The target was a bacterial thioredoxin-dependent peroxiredoxin, with the sequence: MKIIRKEIMNLEIGMTAPNFSLKNNLGKLRNNKNYLGYKLVLYFYPKDNTPGCTKESCRFRDLNSELKKLNCNILGISADDKDSHLNFINDFNLNFELLSDPDYKISKDYGTFFVSEEFGNSINRSTFLIDENGVIINIWRDIKNPDSHPDDVLNFLNSL

The starting design was a helical minibinder of 84 residues: MSVGETLERKFRRAKTREQLLRLARLLRAYFGDRFEKYIKKVEKTSSRRGLRRIKREMRREVRTNPEVQRKVRRLDRAQRRAQQ

Predicted structure:
């Protein structure tokens, strides 16, 4: 029997978002079913308490009331553990949950994982907009401007 | 690449039932429940000829429906502002 080498599949808009089941900042399990019936901004970021990730998360915090008016929740994923996430939330008064992906399994499923020569296992800053049925309806990869990126997400949502 | 160009590329590449179903679901998400009928048609169709017909119908509606085209332009404007 011939083993076919599996290539990493890039997600495309129109696909069903890969399942996730990860613990939040309080150790509680969260999965895709928790968000059916809502739009979901699922953003992947490199690391808690770093300048770019802080700017991105704080701007999502500031826009969260607008996103909720659009029936949209925000959820962040990094490889940091629940205690780091809780400290990050408390330090910056974030108003949404962060999930821990310490083995990078979900990051790999979403195509955000890479190995950096400088830092080793890493997450490429990315955002997936997922509709009420679990369908990916927009993707931002290789985000260069984390401080303005959340505004781009809101603008797209307002244009639907 | 613009929303319009992205959709045209997906129409060109969509050949299987699963690919057309993904496309129909995306169209519903962008343009509303008017596209639900295409999801149902694709789900009921097993023949290549039937799938090509549904694809042409969906493509025609996207290209010619003024409400759909207004939304395409609106989404494209939002995308361009993100690049400023």
């Amino acid at each position: 029997m011939k083993i076919i080498r599996k290539e990493i599949m890039n997600l495309e808009i129109g696909m069903t978002a890969p399942n996730f089941s990860l613990k939040n900042n309080l150790g509680k399990l969260r999965n895709n079913k928790n968000y059916l019936g809502y739009k979901l901004v699922l953003y992947f970021y490199p690391k808690d308490n770093t300048p770019g990730c802080t700017k991105e998360s704080c701007r999502f915090r500031d826009l969260n009331s607008e996103l909720k008016k659009l029936n949209c929740n925000i959820l962040g994923i990094s490889a940091d553990d629940k205690d780091s996430h809780l400290n990050f939330i408390n330090d910056f008064n974030l108003n949404f949950e962060l999930l821990s992906d310490p083995d990078y399994k979900i990051s790999k499923d979403y195509g955000t994982f890479f190995v950096s020569e400088e830092f080793g296992n890493s997450i490429n800053r990315s955002t997936f907009l997922i509709d009420e049925n679990g369908v990916i309806i927009n993707i931002w990869r290789d985000i260069k401007n984390p401080d303005s990126h959340p505004d781009d997400v809101l603008n797209f949502l307002n244009s639907l | 690449m613009s929303v319009g160009e992205t959709l045209e590329r997906k129409f060109r590449r969509a050949k299987t039932r699963e690919q057309l179903l993904r496309l129909a679901r995306l169209l519903r998400a962008y343009f509303g429940d008017r596209f639900e009928k295409y999801i149902k048609k694709v789900e009921k169709t097993s023949s290549r000829r039937g799938l090509r017909r549904i694809k042409r119908e969906m493509r025609r509606e996207v290209r010619t429906n003024p409400e759909v085209q207004r939304k395409v332009r609106r989404l494209d404007r939002a995308q361009r502002r993100a690049q400023q």

The site centred on a hydrophobic patch formed by the target's Ile13, Ile137, Phe156 and Leu160, bordered by its Glu12–Thr16 loop and the helix carrying Asp152 and Ser159. Binder helix 2 placed Leu26 and Tyr30 on the patch, with Tyr30 also hydrogen bonding to the target's Ile137 backbone, while helices 1 and 5 met the loop and the helix, respectively. All structures and outcomes described here were computed, and none was measured.

The first variant, K10L+R22N+L75I, scored above the starting design. Binder Arg22 had rested on target Gly14 and Met15, whereas Asn22 hydrogen bonded to the target's Gly14 backbone and Thr16 and lay against Val135, suggesting that a short amide suited this loop. Leu10 gave up the lysine's salt bridge to target Glu12 and its bond to the Ile13 backbone, but binder Arg9 and Arg13 now paired with Glu12. Ile75 kept the leucine's contacts. No swap could be credited alone, and all three were carried forward as the working design.

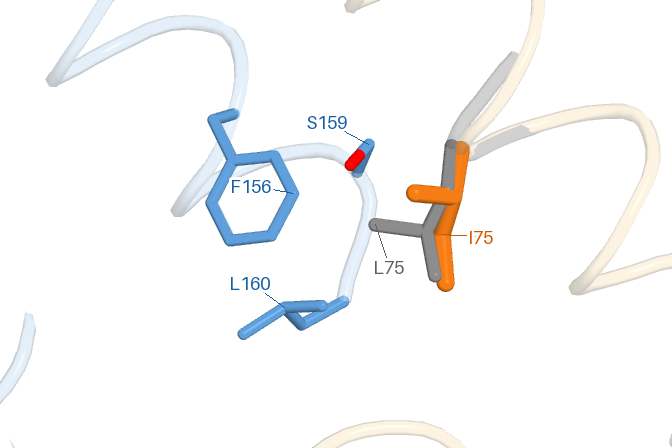
L75I beside target Phe156, Ser159 and Leu160, with the old side chain in gray, the new in orange and target residues in blue. These views use one predicted model apiece and draw its polar contacts as dashes; a bond that most other predictions lack is treated as absent in the text.

With E18Q+R74N+R81P, predicted affinity fell. Binder Arg74 had hydrogen bonded to the backbone of target Ser159, which the shorter Asn74 only grazed. Neither Gln18 nor Pro81 held a contact, although proline may have distorted helix 5. The working design was kept.

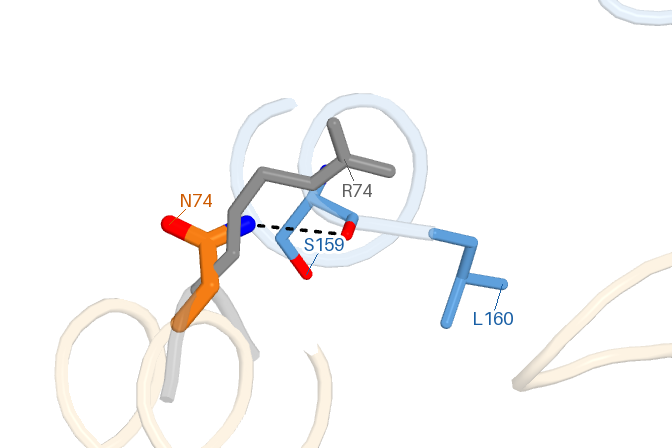
R74N beside target Ser159 and Leu160.

N22A+L26V+Y30R came out far behind in the prediction, and the binder could not be placed reliably. The swaps removed the amide that bonded to the target loop, shortened a hydrophobic contact and put a charge where the tyrosine had covered target Ile137, Phe156 and Leu160. Any of these could have been responsible.

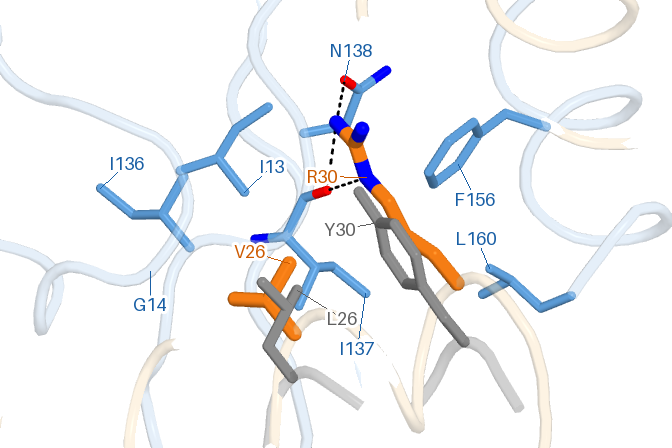
Y30R and L26V among target Ile13, Ile137, Phe156 and Leu160.

The modelled interface deteriorated sharply with N22F+R25Y. The binder adopted a different pose, with Phe22 against target Met9, Asn10 and Leu11, and Tyr25 brushing target Asp109. Phenylalanine cannot reproduce the amide's hydrogen bonds, and the two rings may have fitted poorly around target Val135.

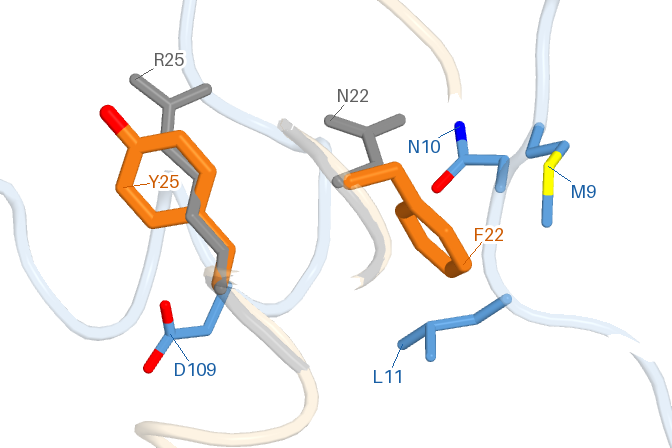
N22F and R25Y with target Met9, Asn10, Leu11 and Asp109, the earlier binder superimposed on the variant's pose.

E18R+R25K+R74E scored far below the working design. Binder Arg25 had lain across target Asn133 and Val135, but Lys25 held no contact, and neither did Arg18. Glu74 lost the bond to target Ser159, and its negative charge was probably unwelcome at the carbonyl-rich end of that helix. Binder Asn22 also let go of target Gly14 and Val135.

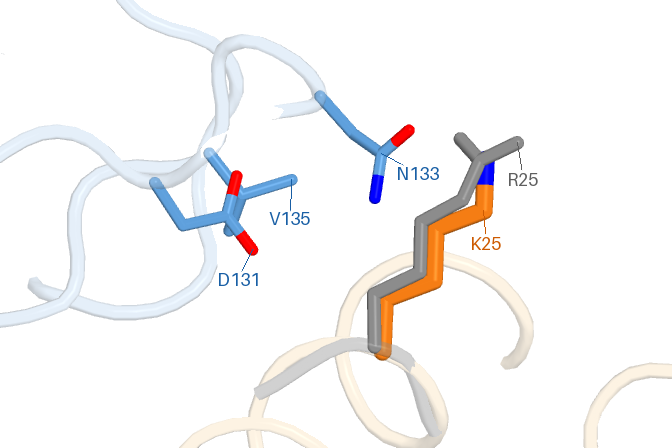
R25K near target Asp131, Asn133 and Val135.

For R28S+R74S, predicted affinity fell steeply. The two arginines had hydrogen bonded to target Asn133 and Ser159, respectively, and the serines, presumably too short, kept neither bond. Binder Asn22 again lost its bond to target Gly14, suggesting that changes at the rim could loosen other contacts.

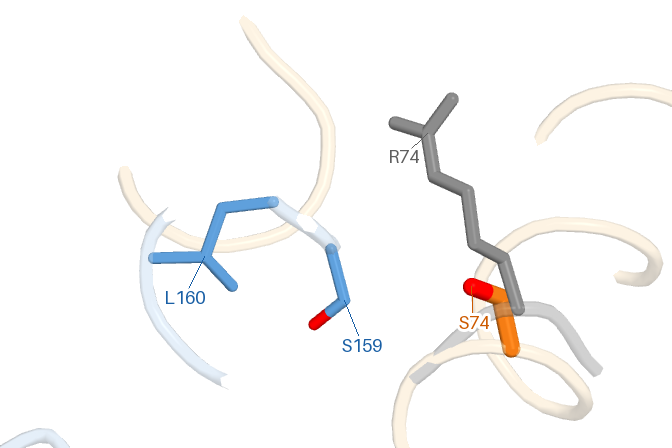
R74S next to target Ser159 and Leu160.

R28Q+K71E+Q84P finished far behind in the prediction, with no dependable pose. Binder Arg28 had bonded to target Asn133, Lys71 had skimmed target Leu160, and Gln84 had been free. Losing positive charge opposite a site with several acidic residues was a possible cause.

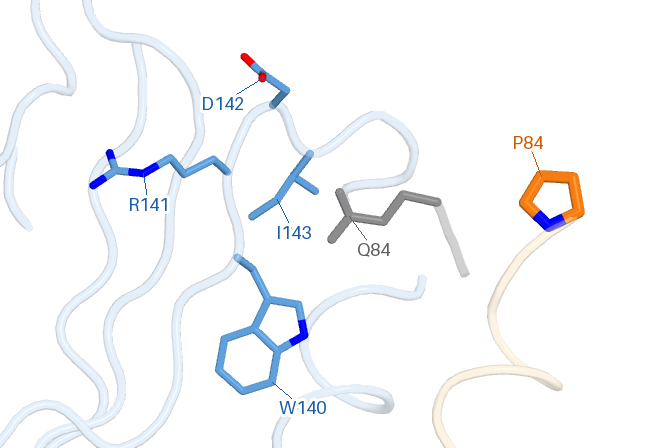
Q84P near target Trp140, Arg141, Asp142 and Ile143, the variant superimposed on the earlier pose.

Under R13E+A82F, the modelled interface deteriorated. The salt bridge from binder Arg13 to target Glu12 gave way to two neighbouring negative charges, which probably repelled each other. Despite its size, Phe82 only brushed target Trp140 and Asp152, whereas alanine had sat against Asp152.

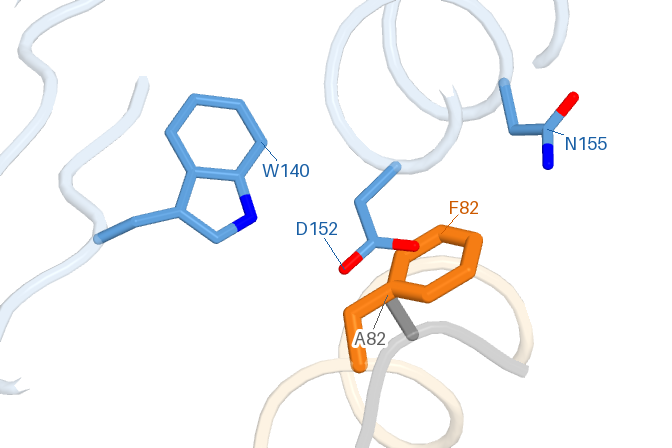
A82F beside target Trp140, Asp152 and Asn155.

K41R+R74K+A82G scored about level with the working design and was not adopted. Lys74 still lay against target Ser159 but made no hydrogen bond, so a long, positive side chain may have mattered more than the bond itself. Gly82 loosened the contact with target Asp152, and binder position 41 stayed out of the interface.

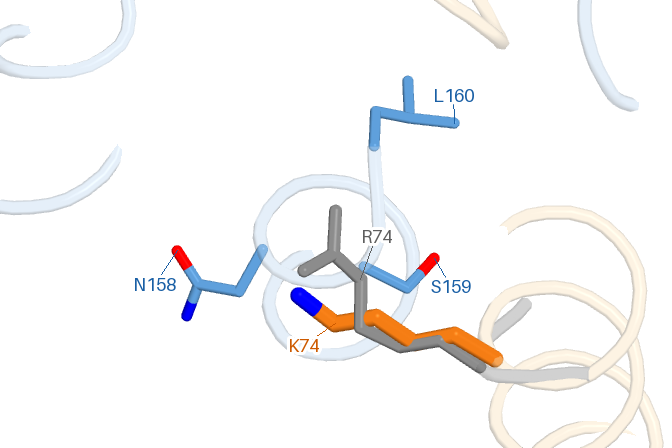
R74K with target Asn158, Ser159 and Leu160.

Predicted affinity fell heavily with L10M+Y30E+R74L, and no reliable complex emerged. Replacing binder Tyr30 with a carboxylate facing the hydrophobic patch was a likely cause, because burying a charge is costly, but Arg74 was lost in the same step.

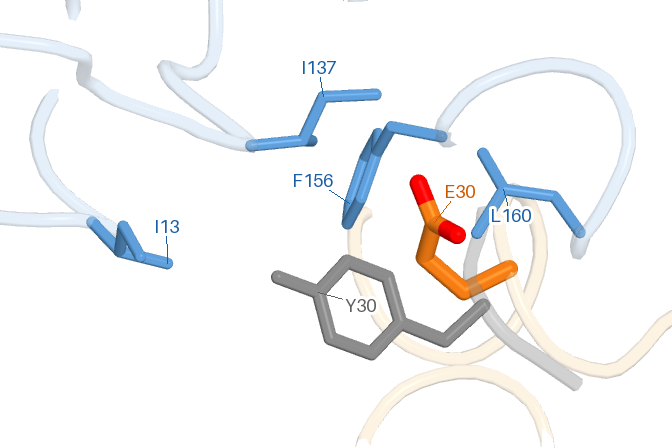
Y30E with target Ile13, Ile137, Phe156 and Leu160, the variant overlaid on the earlier pose.

R25Q+R74W came out behind in the prediction. Gln25 preserved the contacts with target Asn133 and Val135, and Trp74 rested on target Ser159 without bonding to it. Binder Lys71 picked up that backbone bond, while Arg28 lost its bond to target Asn133. Packing alone apparently did not replace the two arginines.

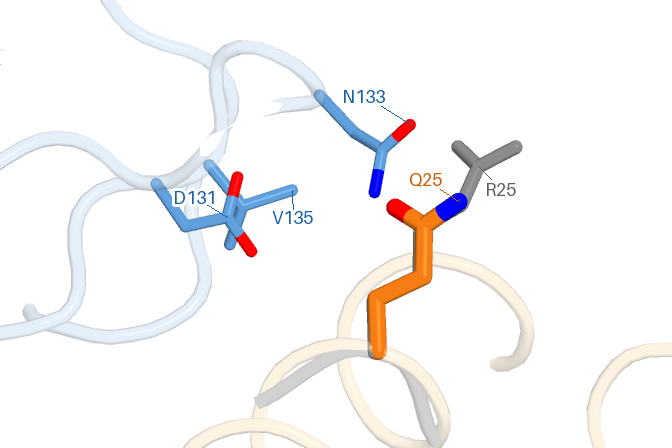
R25Q beside target Asp131, Asn133 and Val135.

R13L+E18D scored below the working design. Leu13 could not pair with target Glu12, and Asp18 lost a faint contact with target Thr16. The missing salt bridge was the likelier explanation, in keeping with the earlier charge reversal at binder position 13.

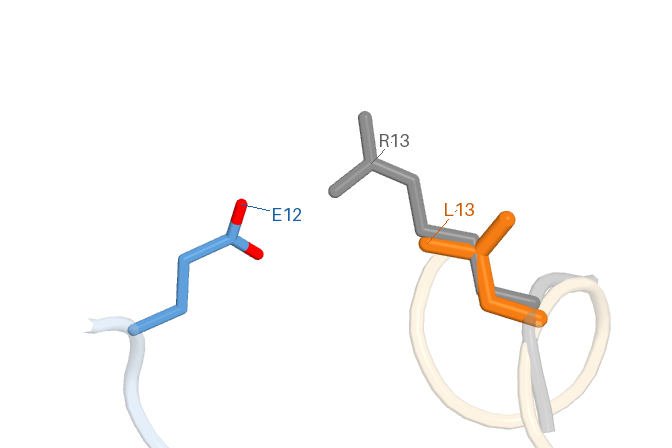
R13L opposite target Glu12.

With T6Q+V72L, the modelled interface improved. Binder Thr6 had made no lasting contact, but the longer Gln6 reached target Ile13, and binder Leu10 settled onto the same residue. Fuller cover of this hydrophobic side chain may have outweighed the loss of packing between binder Gln79 and target Phe156. Leu72 did not engage the target, though an indirect effect remained possible. This variant became the working design.

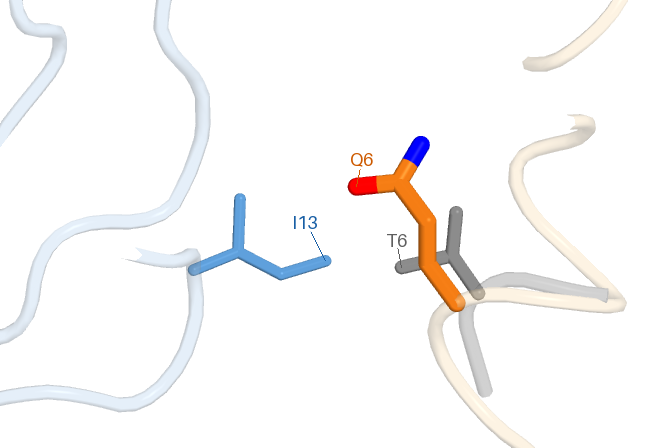
T6Q beside target Ile13.

M1E+K71R+A82G left predicted affinity essentially unchanged. Binder Lys71 had bonded to and lain against target Leu160, which Arg71 only grazed, and Gly82 eased off target Asp152. New contacts from binder Ala78 and Gln79 to target Phe156 may have compensated, while Glu1 made none. The swaps were not retained.

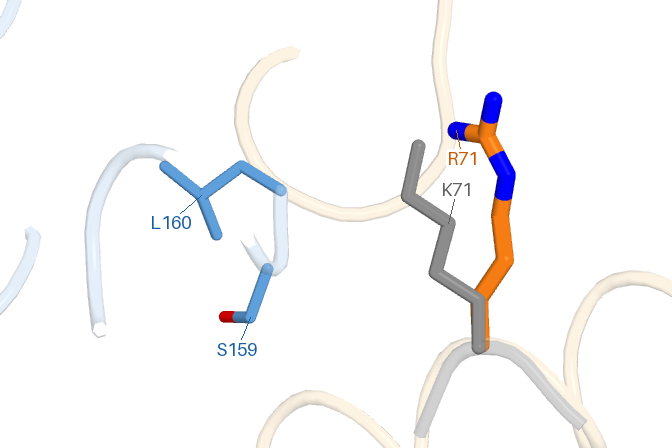
K71R near target Ser159 and Leu160.

Q6I+Q79Y came out roughly even in the prediction and was also set aside. Ile6 covered target Ile13 as glutamine had, although binder Leu10 withdrew from it. Tyr79 exchanged a hydrogen bond to target Asn138 for packing against Asn138 and Phe156, with no evident net gain.

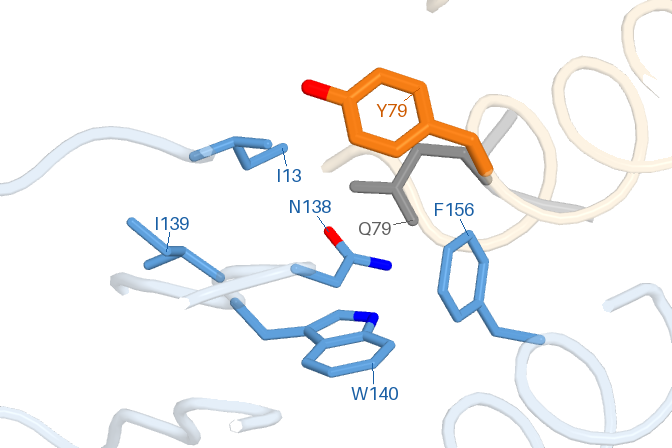
Q79Y among target Ile13, Asn138, Trp140 and Phe156.

N22H+R25K+A29N scored far below the working design. His22 lacked the asparagine's hydrogen bonds to target Gly14 and Thr16, and Lys25 again lost contact. Asn29 bonded to target Asp131 but surrendered the alanine's contact with Ile137. The new polar contact evidently did not offset these losses.

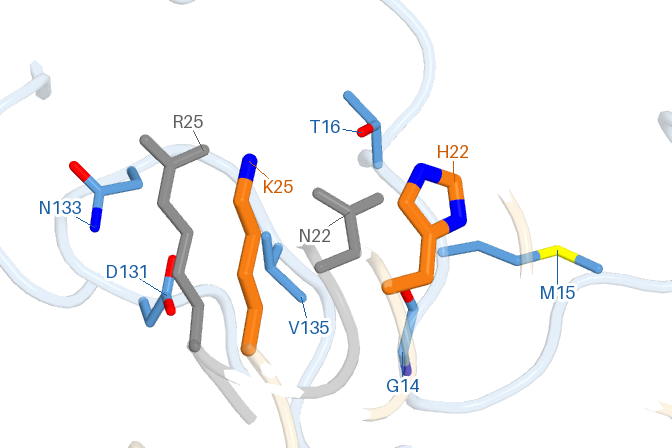
N22H and R25K with target Gly14, Thr16, Asn133 and Val135.

The modelled interface deteriorated greatly with L26A+K71L. Binder Leu26 had bridged target Ile13 and Ile137, but alanine reached only Ile13, probably leaving a gap in the core. Leu71 lost the lysine's hold on target Leu160, and binder Asn22 traded its hydrogen bonds for simple contact with target Gly14 and Met15.

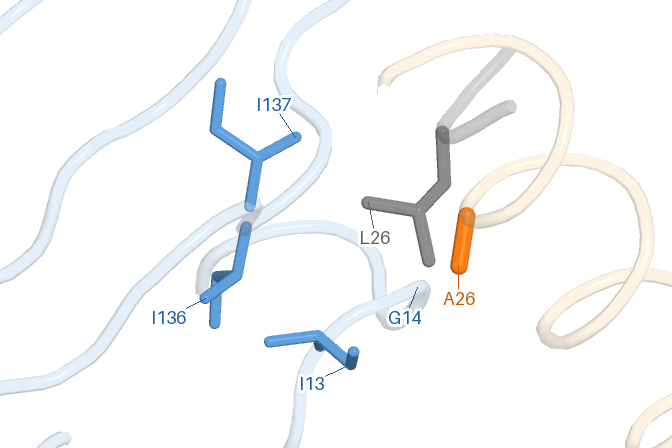
L26A beside target Ile13, Gly14, Ile136 and Ile137.

For A29W+A82R, predicted affinity fell sharply, and the binder's placement became uncertain. The alanines had fitted against target Ile137 and Asp152, respectively. Tryptophan was plausibly too large for the space at binder position 29, although no trustworthy contacts were available to confirm this.

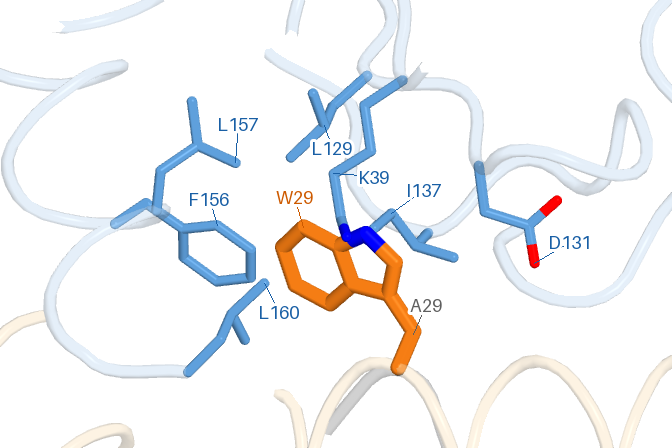
A29W near target Asp131, Ile137, Phe156 and Leu160, the variant overlaid on the earlier pose.

The best design overall combined K10L+R22N+L75I with T6Q+V72L. It scored far above the start, and its interface was predicted with confidence. Its sequence was: MSVGEQLERLFRRAKTREQLLNLARLLRAYFGDRFEKYIKKVEKTSSRRGLRRIKREMRREVRTNPEVQRKLRRIDRAQRRAQQ

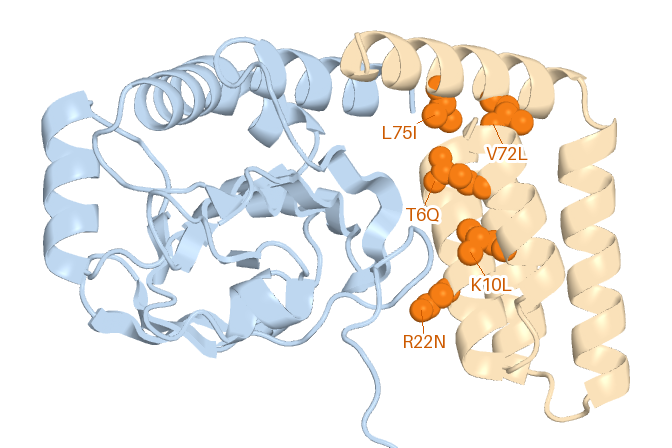
The final complex, with the target in pale blue, the binder in pale orange and side chains that differ from the start as orange spheres.

The predictions favored a hydrophobic core held by polar contacts at its edges, although each preference was inferred from swaps made in combination. In the core, binder Leu26, Tyr30 and Ile75 together covered target Ile13, Ile137, Phe156 and Leu160, with a small alanine at position 29. Leu10 and either glutamine or isoleucine at position 6 suited the region around target Ile13. At the edges, the favored binder residues were asparagine at 22 for target Gly14 and Thr16, arginines at 9 and 13 for target Glu12, arginines at 25 and 28 for target Asn133, and lysine or arginine at 71 and 74 for the target's C-terminal end. The predictions weighed against charging or shrinking the core, placing rings at binder positions 22 or 29, and replacing the arginines and lysine of the rim with short, neutral or acidic residues.